Interviewer: The target is a bacterial cupin type-2 domain-containing protein: MSDTDVIFRKAGGEFMPTTWGELNWKITGDGTPGAEMTFGTCRINPGERNQLHSHPDCEEILYVVSGDCEHKLGDALYRLEAGDAIRIPRNVRHWARALGTEPLFALIMFSSGARTAVNHEGEGAA

The starting nanobody is: QVQLQESGGGLVQPGGSLRLSCAASGTSENSYVDGWYRQAPGKERELVASISRFRLTLYAESVEGRFTISRDNVKNTLYLQMNSLKPEDTAMYYCRDSNTDSWGQGTQVTVSS

Co-folded model of the target and the binder:
Amino acid sequence: MSDTDVIFRKAGGEFMPTTWGELNWKITGDGTPGAEMTFGTCRINPGERNQLHSHPDCEEILYVVSGDCEHKLGDALYRLEAGDAIRIPRNVRHWARALGTEPLFALIMFSSGARTAVNHEGEGAA
Amino acid sequence: QVQLQESGGGLVQPGGSLRLSCAASGTSENSYVDGWYRQAPGKERELVASISRFRLTLYAESVEGRFTISRDNVKNTLYLQMNSLKPEDTAMYYCRDSNTDSWGQGTQVTVSS
Repeated sequence: MSDTDVIFRKAGGEFMPTTWGELNWKITGDGTPGAEMTFGTCRINPGERNQLHSHPDCEEILYVVSGDCEHKLGDALYRLEAGDAIRIPRNVRHWARALGTEPLFALIMFSSGARTAVNHEGEGAA
Repeated sequence: QVQLQESGGGLVQPGGSLRLSCAASGTSENSYVDGWYRQAPGKERELVASISRFRLTLYAESVEGRFTISRDNVKNTLYLQMNSLKPEDTAMYYCRDSNTDSWGQGTQVTVSS
């Protein structure tokens, strides 16, 4: 077992810039063979949100590191602040919006190493 | 210079299946074929599916559950398995390498009774 199988440095990962911010995928089943979860970070620019999307193959936990968030989950809207988390069940349509003047920065965790996304609006990574 | 070539299109009845392939040729160390797009007559080109280097996948709602994107990293070849085809899937299908901003010339898929 090498250090690169268990230690994932802040500079590493698959950076994916988006129109609303960025995703950075730190741990996946493909990038780290044997990993059973997907883990990454999400930054959403102030006032912006990601696309309405869902995950047919896994559930998600989103944990707010900094910034304020309005989170749509199905038909509900929730306010989240730093330290809060939301559980996003499989197949539930959702998005997150950064509120105020600060970006939203969150950790995102998925119960599968091969997380799939389905966009219900727009195109591009969610 | 990277060249992309789609294959596997054709005429199929509703409910049928096709498997598209996209092979990359030429030279580029950054080449990574990662997405399938389609364009029907009179419509804008739309993303059908994409796959990241870590094999994280993204699908358009219209194809979810019916289409599966995959790739062979050794061959730098992208695939699209299309099942339960519908007439509204009729389009020219293109593959894309987003790193080199390269497109294939397309392969026609026609779903008709």

Where do they meet?

Designer: Mainly along the binder's CDR2, numbering sequentially rather than by an antibody scheme. Binder residues 57 to 61 make backbone hydrogen bonds with the target stretch from Arg115 to Asn119, while residues 52 to 56 face the target's Glu14, Trp25, Thr28 and Asp30. All structures and binding effects here are computed estimates, which experiments would have to confirm.

Interviewer: What do R55G, L56M and Y59V do in CDR2?

Designer: They rank far worse than the start. Binder Arg55 has a salt bridge to target Asp30, Leu56 rests on target Trp25, and Tyr59 on target Thr116. Once all three change, no reliable binding arrangement emerges, so the cause can't be singled out.

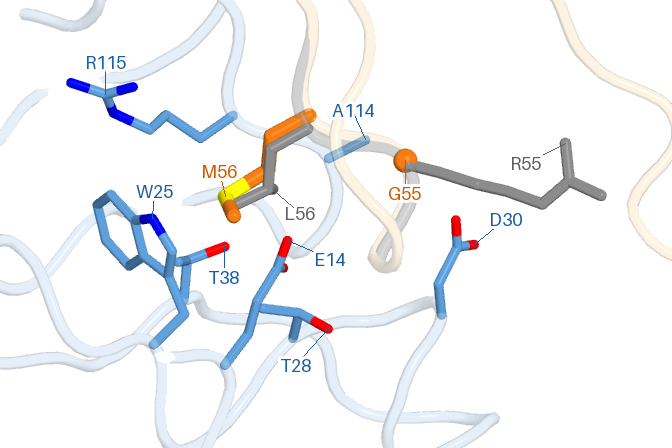
L56M and R55G near target Trp25 and Asp30, with old side chains gray, new ones orange and target residues blue. In every panel, a dashed line is a polar contact in that particular model; only those that persist from model to model count as bonds in the text.

Interviewer: And E29F in CDR1, with F54L and R55G?

Designer: That scores far below the start. Binder Glu29 has no lasting contact, but Phe54 lies against target Glu14, Thr28 and Gly31. The variant's placement is uncertain; losing that ring and the neighboring salt bridge may both contribute.

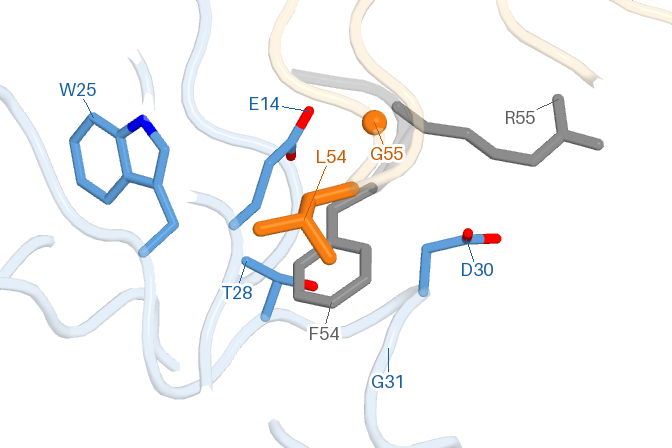
F54L and R55G, overlaid on the earlier pose, near target Glu14, Thr28 and Asp30.

Interviewer: What about L58M and Y59I, plus N99Q in CDR3?

Designer: The combination is expected to enhance affinity and becomes the best design so far. The binder's flexible Met58 keeps target Ala117 and Asn119, trading Gly124 for Gln51. Ile59 retains its backbone bonds and leans on target Val118 instead of Thr116, a plausible hydrophobic match. Gln99 only grazes target Phe15 and Pro17. This round can't apportion the credit.

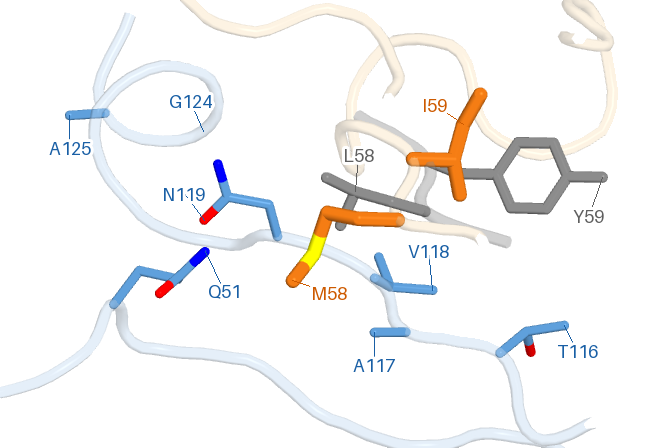
L58M and Y59I with target Gln51, Ala117, Val118 and Asn119.

Interviewer: How do F54Y, M58F and Q99T fare on that background?

Designer: They rank far worse, and the complex can't be modelled with confidence. Binder position 54 gains a hydroxyl and 58 a rigid ring, so crowding near target Thr28 or Gln51 is conceivable.

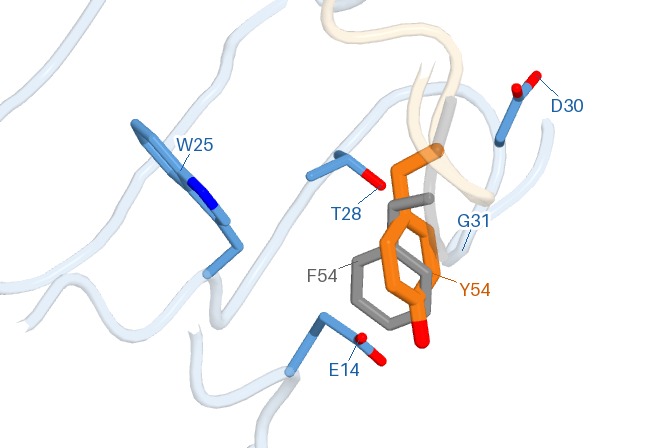
F54Y beside target Glu14, Thr28 and Gly31.

Interviewer: What happens with S52D alone?

Designer: It is expected to reduce affinity. Binder Ser52 hydrogen-bonds to target Glu14 and touches Met16; aspartate keeps only Met16. Binder Arg53 also loses its backbone bond to Glu14. Repulsion between two carboxylates is the likely reason.

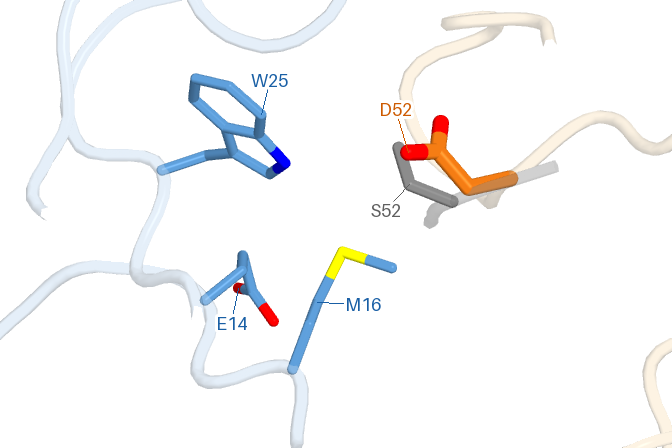
S52D near target Glu14 and Met16.

Interviewer: Next come V33I in CDR1, R53K and F54H.

Designer: These are superior by the score and are carried forward. Binder Ile33 makes no sustained contact, and Lys53 meets target Glu14 just as arginine does. His54 keeps the backbone bond to Glu14 and the packing on target Thr28 and Gly31. A smaller, polar ring may suit these polar neighbors, but no new contact explains the gain.

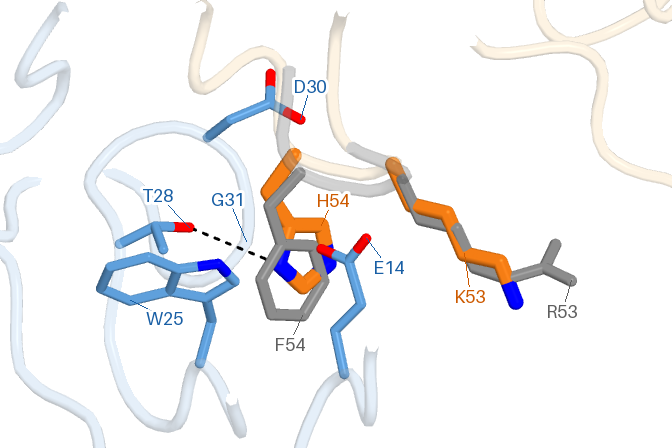
F54H and R53K with target Glu14, Thr28 and Gly31.

Interviewer: What of K53N, L56V and T57N?

Designer: They score far below the best design so far, and the binder shifts. Its Asn53 loses the backbone bond to target Glu14 and bonds to Asp30, while Asn57 adds a bond to target Arg115. The shorter Val56 leaves target Trp25, Thr28 and Ala114. New polar contacts apparently don't compensate for lost packing.

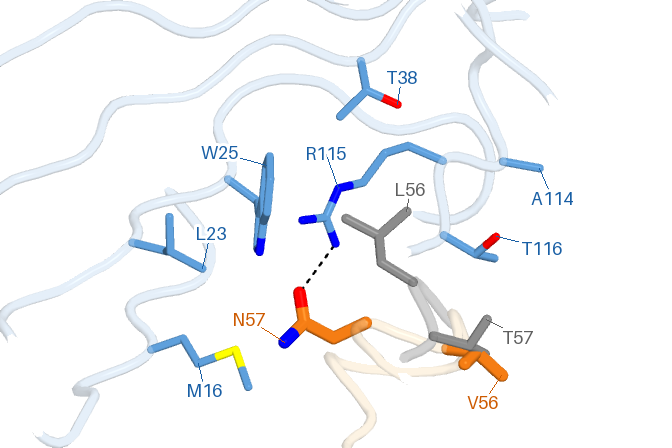
T57N and L56V near target Met16, Trp25 and Arg115.

Interviewer: And K53R, R55H and L56M together?

Designer: The set ranks far worse. Binder Arg53 preserves the contacts with target Glu14, but His55 offers target Asp30 a hydrogen bond in place of a salt bridge. Met56 stays on target Trp25 while exchanging Ala114 for Arg115, and binder Thr57 loses its backbone bond to Arg115. Weaker charge pairing and altered packing could both matter.

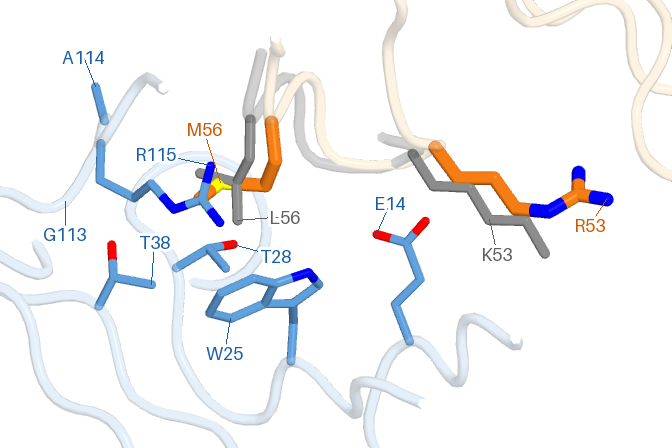
L56M and K53R with target Glu14, Trp25 and Arg115.

Interviewer: How about H54Y, R55I and T57D?

Designer: They are far inferior by the score, with no trustworthy pose to inspect. The binder gives up its positive partner for target Asp30 and adds a negative charge to a loop facing an acidic patch, which may be unfavorable.

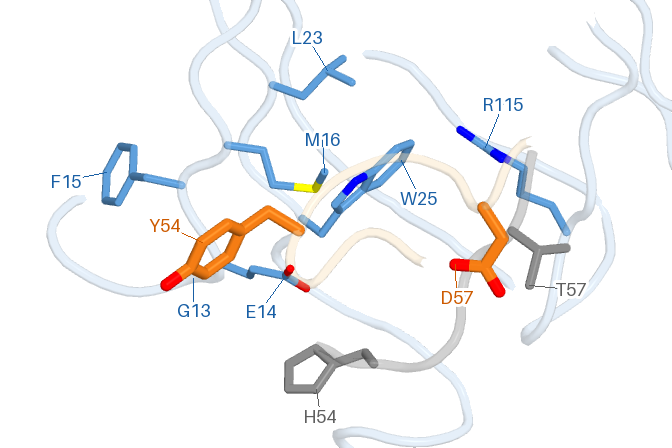
H54Y and T57D, overlaid on the earlier pose, near target Glu14, Trp25 and Arg115.

Interviewer: Does L56I by itself make a difference?

Designer: Yes, it ranks worse. Binder Ile56 still touches target Trp25 and Thr28 but swaps Ala114 for Arg115, and binder Ser52 comes away from target Met16. The two side chains are isomers, so shape probably matters: isoleucine branches closer to the backbone.

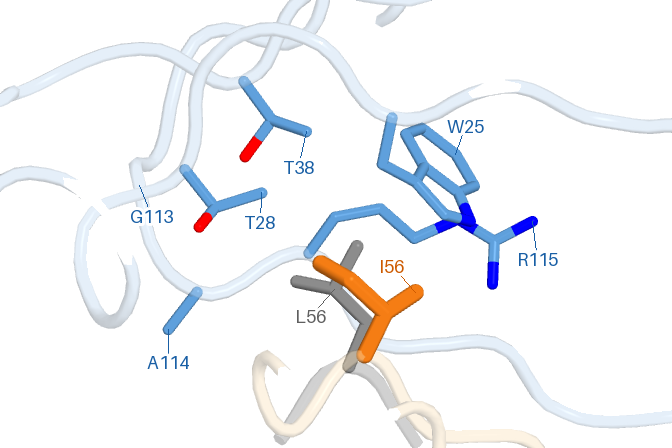
L56I among target Trp25, Thr28, Ala114 and Arg115.

Interviewer: What follows from R55N, T57I and M58F?

Designer: They are expected to reduce affinity sharply. Binder Asn55 touches target Asp30 without a salt bridge. Ile57 packs against target Thr116 but loses the backbone bond to Arg115. Phe58 keeps methionine's partners, so the visible losses lie at 55 and 57.

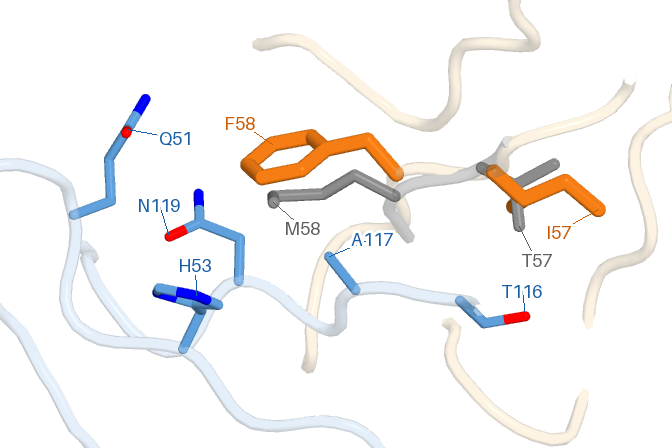
M58F and T57I with target Gln51, Thr116, Ala117 and Asn119.

Interviewer: And the single replacement K53L?

Designer: It ranks about level, so lysine stays. Binder Leu53 keeps both the backbone bond and the packing with target Glu14, suggesting that this position needs no positive charge.

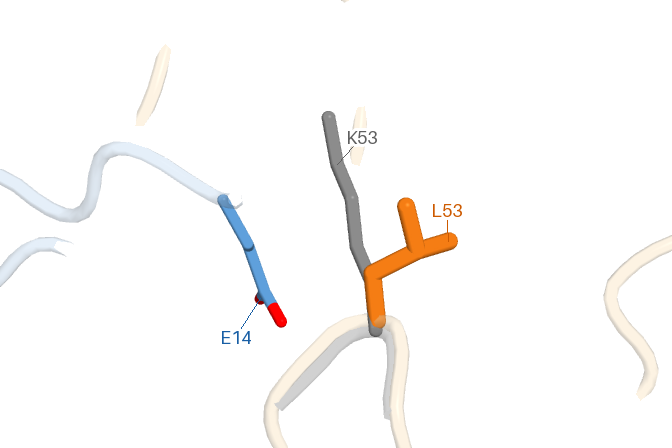
K53L beside target Glu14.

Interviewer: What does the reversal M58L show?

Designer: It scores below the best design so far. Binder Leu58 loses target Gln51 and returns to Gly124, while Thr57 bonds to target Thr116 instead of Arg115. This isolates a predicted benefit of methionine, perhaps from its longer, unbranched reach.

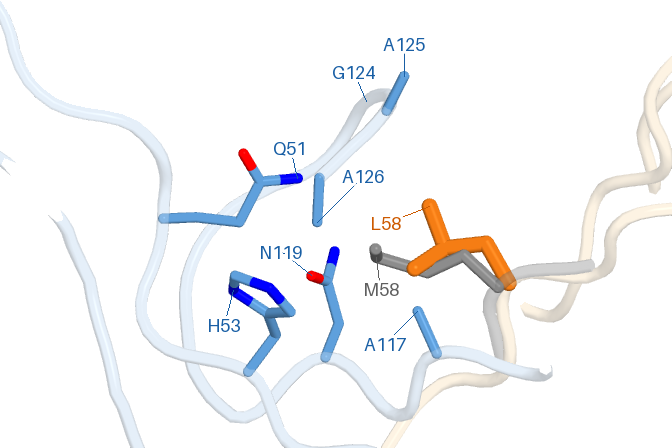
M58L near target Gln51, Ala117, Asn119 and Gly124.

Interviewer: Now K53R, R55S and T57N?

Designer: That variant is inferior by the score. Binder Arg53 and Asn57 maintain the backbone bonds, and Asn57 adds packing on target Thr116. Ser55, short and uncharged, scarcely reaches target Asp30, making the missing salt bridge a plausible cause.

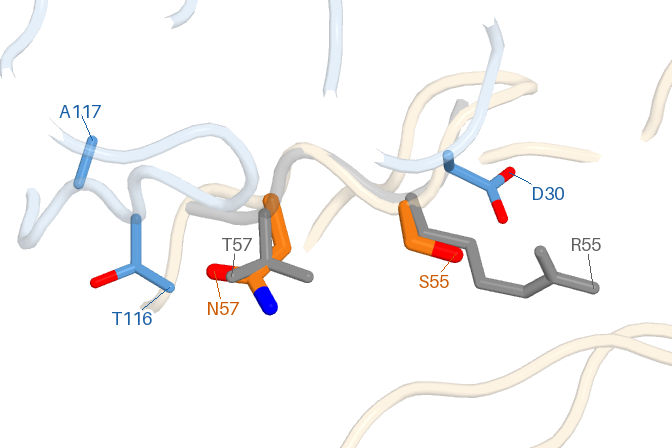
T57N and R55S with target Asp30, Thr116 and Ala117.

Interviewer: What about S98A in CDR3?

Designer: It ranks far better and becomes the best design so far. Binder Ser98 has no stable contact, and alanine merely brushes target Pro17. The larger change is in CDR1, where binder Tyr32 now hydrogen-bonds to target Glu14 and packs against Glu14 and Met16. Removing the serine hydroxyl may let that tyrosine settle onto the target.

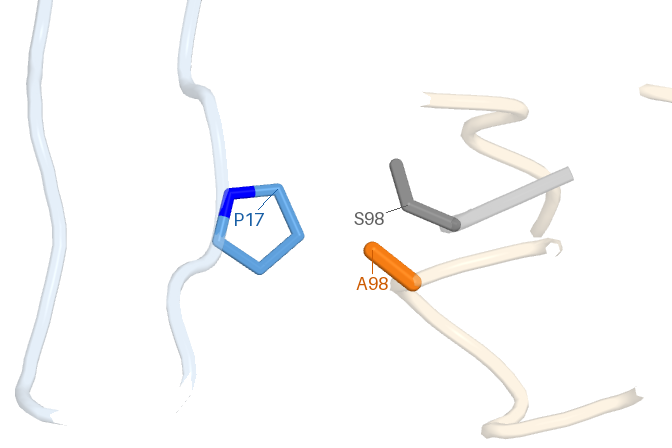
S98A near target Pro17.

Interviewer: How does H54N compare?

Designer: It scores about the same, and histidine is retained. In this background, binder His54 hydrogen-bonds to target Glu14 and Thr28. Asparagine gives up those bonds but packs against target Trp25, Thr28 and Asp30, and binder Leu56 gains Thr28. The exchanges seem to balance.

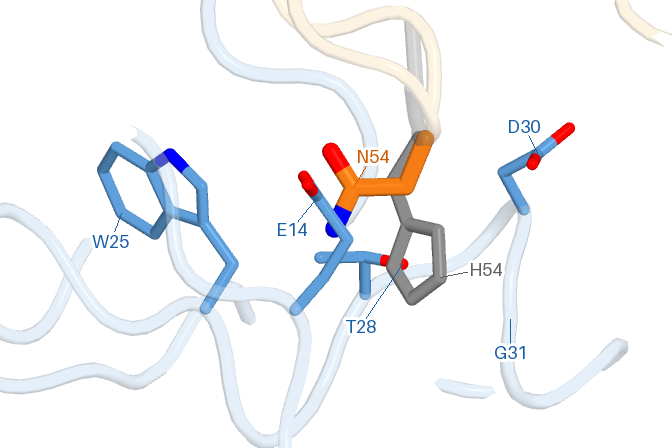
H54N with target Glu14, Trp25, Thr28 and Asp30.

Interviewer: And Y32G, I59F and R96S, one in each CDR?

Designer: They rank far worse, and the pose moves. Binder Gly32 loses all of tyrosine's contacts with target Glu14, Met16 and Pro17. Phe59 holds its backbone bonds but moves from target Val118 to Thr116, and Ser96 drops a faint contact with target Thr19. Losing tyrosine looks most costly, though it isn't tested alone.

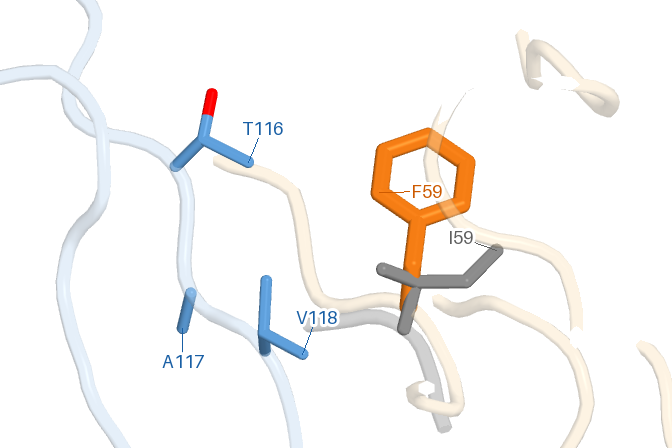
I59F beside target Thr116, Ala117 and Val118.

Interviewer: What do R55K, I59L and R96H give?

Designer: They are expected to reduce affinity. Binder Lys55 preserves the salt bridge to target Asp30, so that pairing alone isn't enough. Leu59 keeps its backbone bonds but loses target Val118, His96 no longer reaches target Thr19, and binder His54 shifts a hydrogen bond from target Thr28 to Asp30. Several small losses may add up.

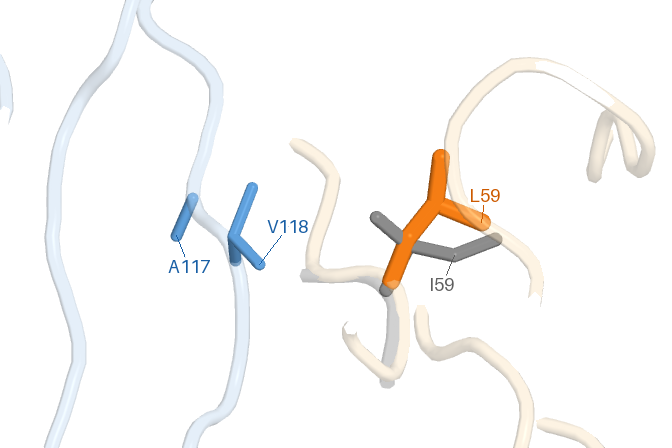
I59L near target Ala117 and Val118.

Interviewer: What about I51V, H54Y and L56K?

Designer: They score far below the best design so far, and no dependable pose forms. Binder Ile51 only skims target Met16. Tyrosine adds bulk at 54, and lysine puts a charge where Leu56 covers target Trp25 and Ala114; either could disrupt the fit.

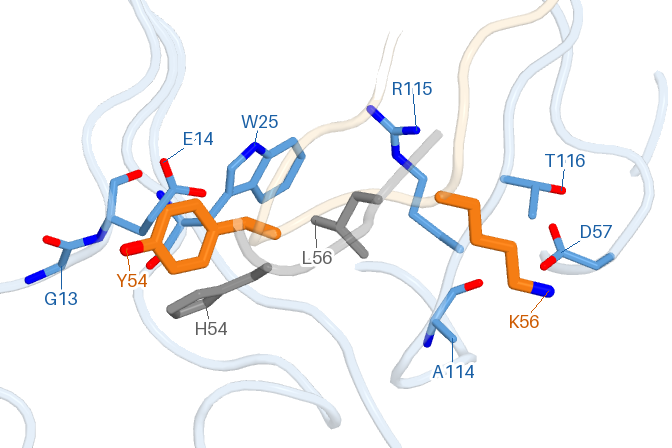
H54Y and L56K, overlaid on the earlier pose, near target Glu14, Trp25 and Ala114.

Interviewer: Which design comes out best overall?

Designer: The one carrying V33I, R53K, F54H, L58M, Y59I, S98A and N99Q. It ranks far better than the start, with a confidently predicted interface.

Its sequence is: QVQLQESGGGLVQPGGSLRLSCAASGTSENSYIDGWYRQAPGKERELVASISKHRLTMIAESVEGRFTISRDNVKNTLYLQMNSLKPEDTAMYYCRDAQTDSWGQGTQVTVSS

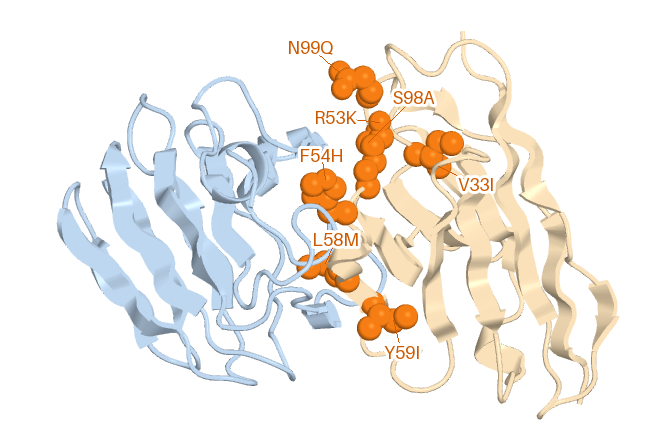
The final complex, with the target pale blue, the binder pale orange and side chains that differ from the start as orange spheres.

Interviewer: So what does this target want from a binder?

Designer: The predictions favor backbone pairing of binder residues 57, 59 and 61 with the target's Arg115 to Asn119. Around it, they favor leucine at 56 against target Trp25, methionine at 58 against Ala117 and Asn119, and isoleucine at 59 against Val118. Binder Tyr32 covers target Glu14, Met16 and Pro17, apparently helped by alanine at 98. Binder Arg55 pairs with target Asp30, and framework Glu61 with target Arg93, though Glu61 is never varied. Position 54 accepts histidine or asparagine, and 53 tolerates leucine as well as lysine.

They disfavor aspartate at 52, isoleucine at 56 and leucine at 58, each tested alone. Every variant that replaces Arg55 or Thr57, or puts tyrosine at 54, also ranks worse, but those replacements always come with others, so the case for avoiding them is less certain.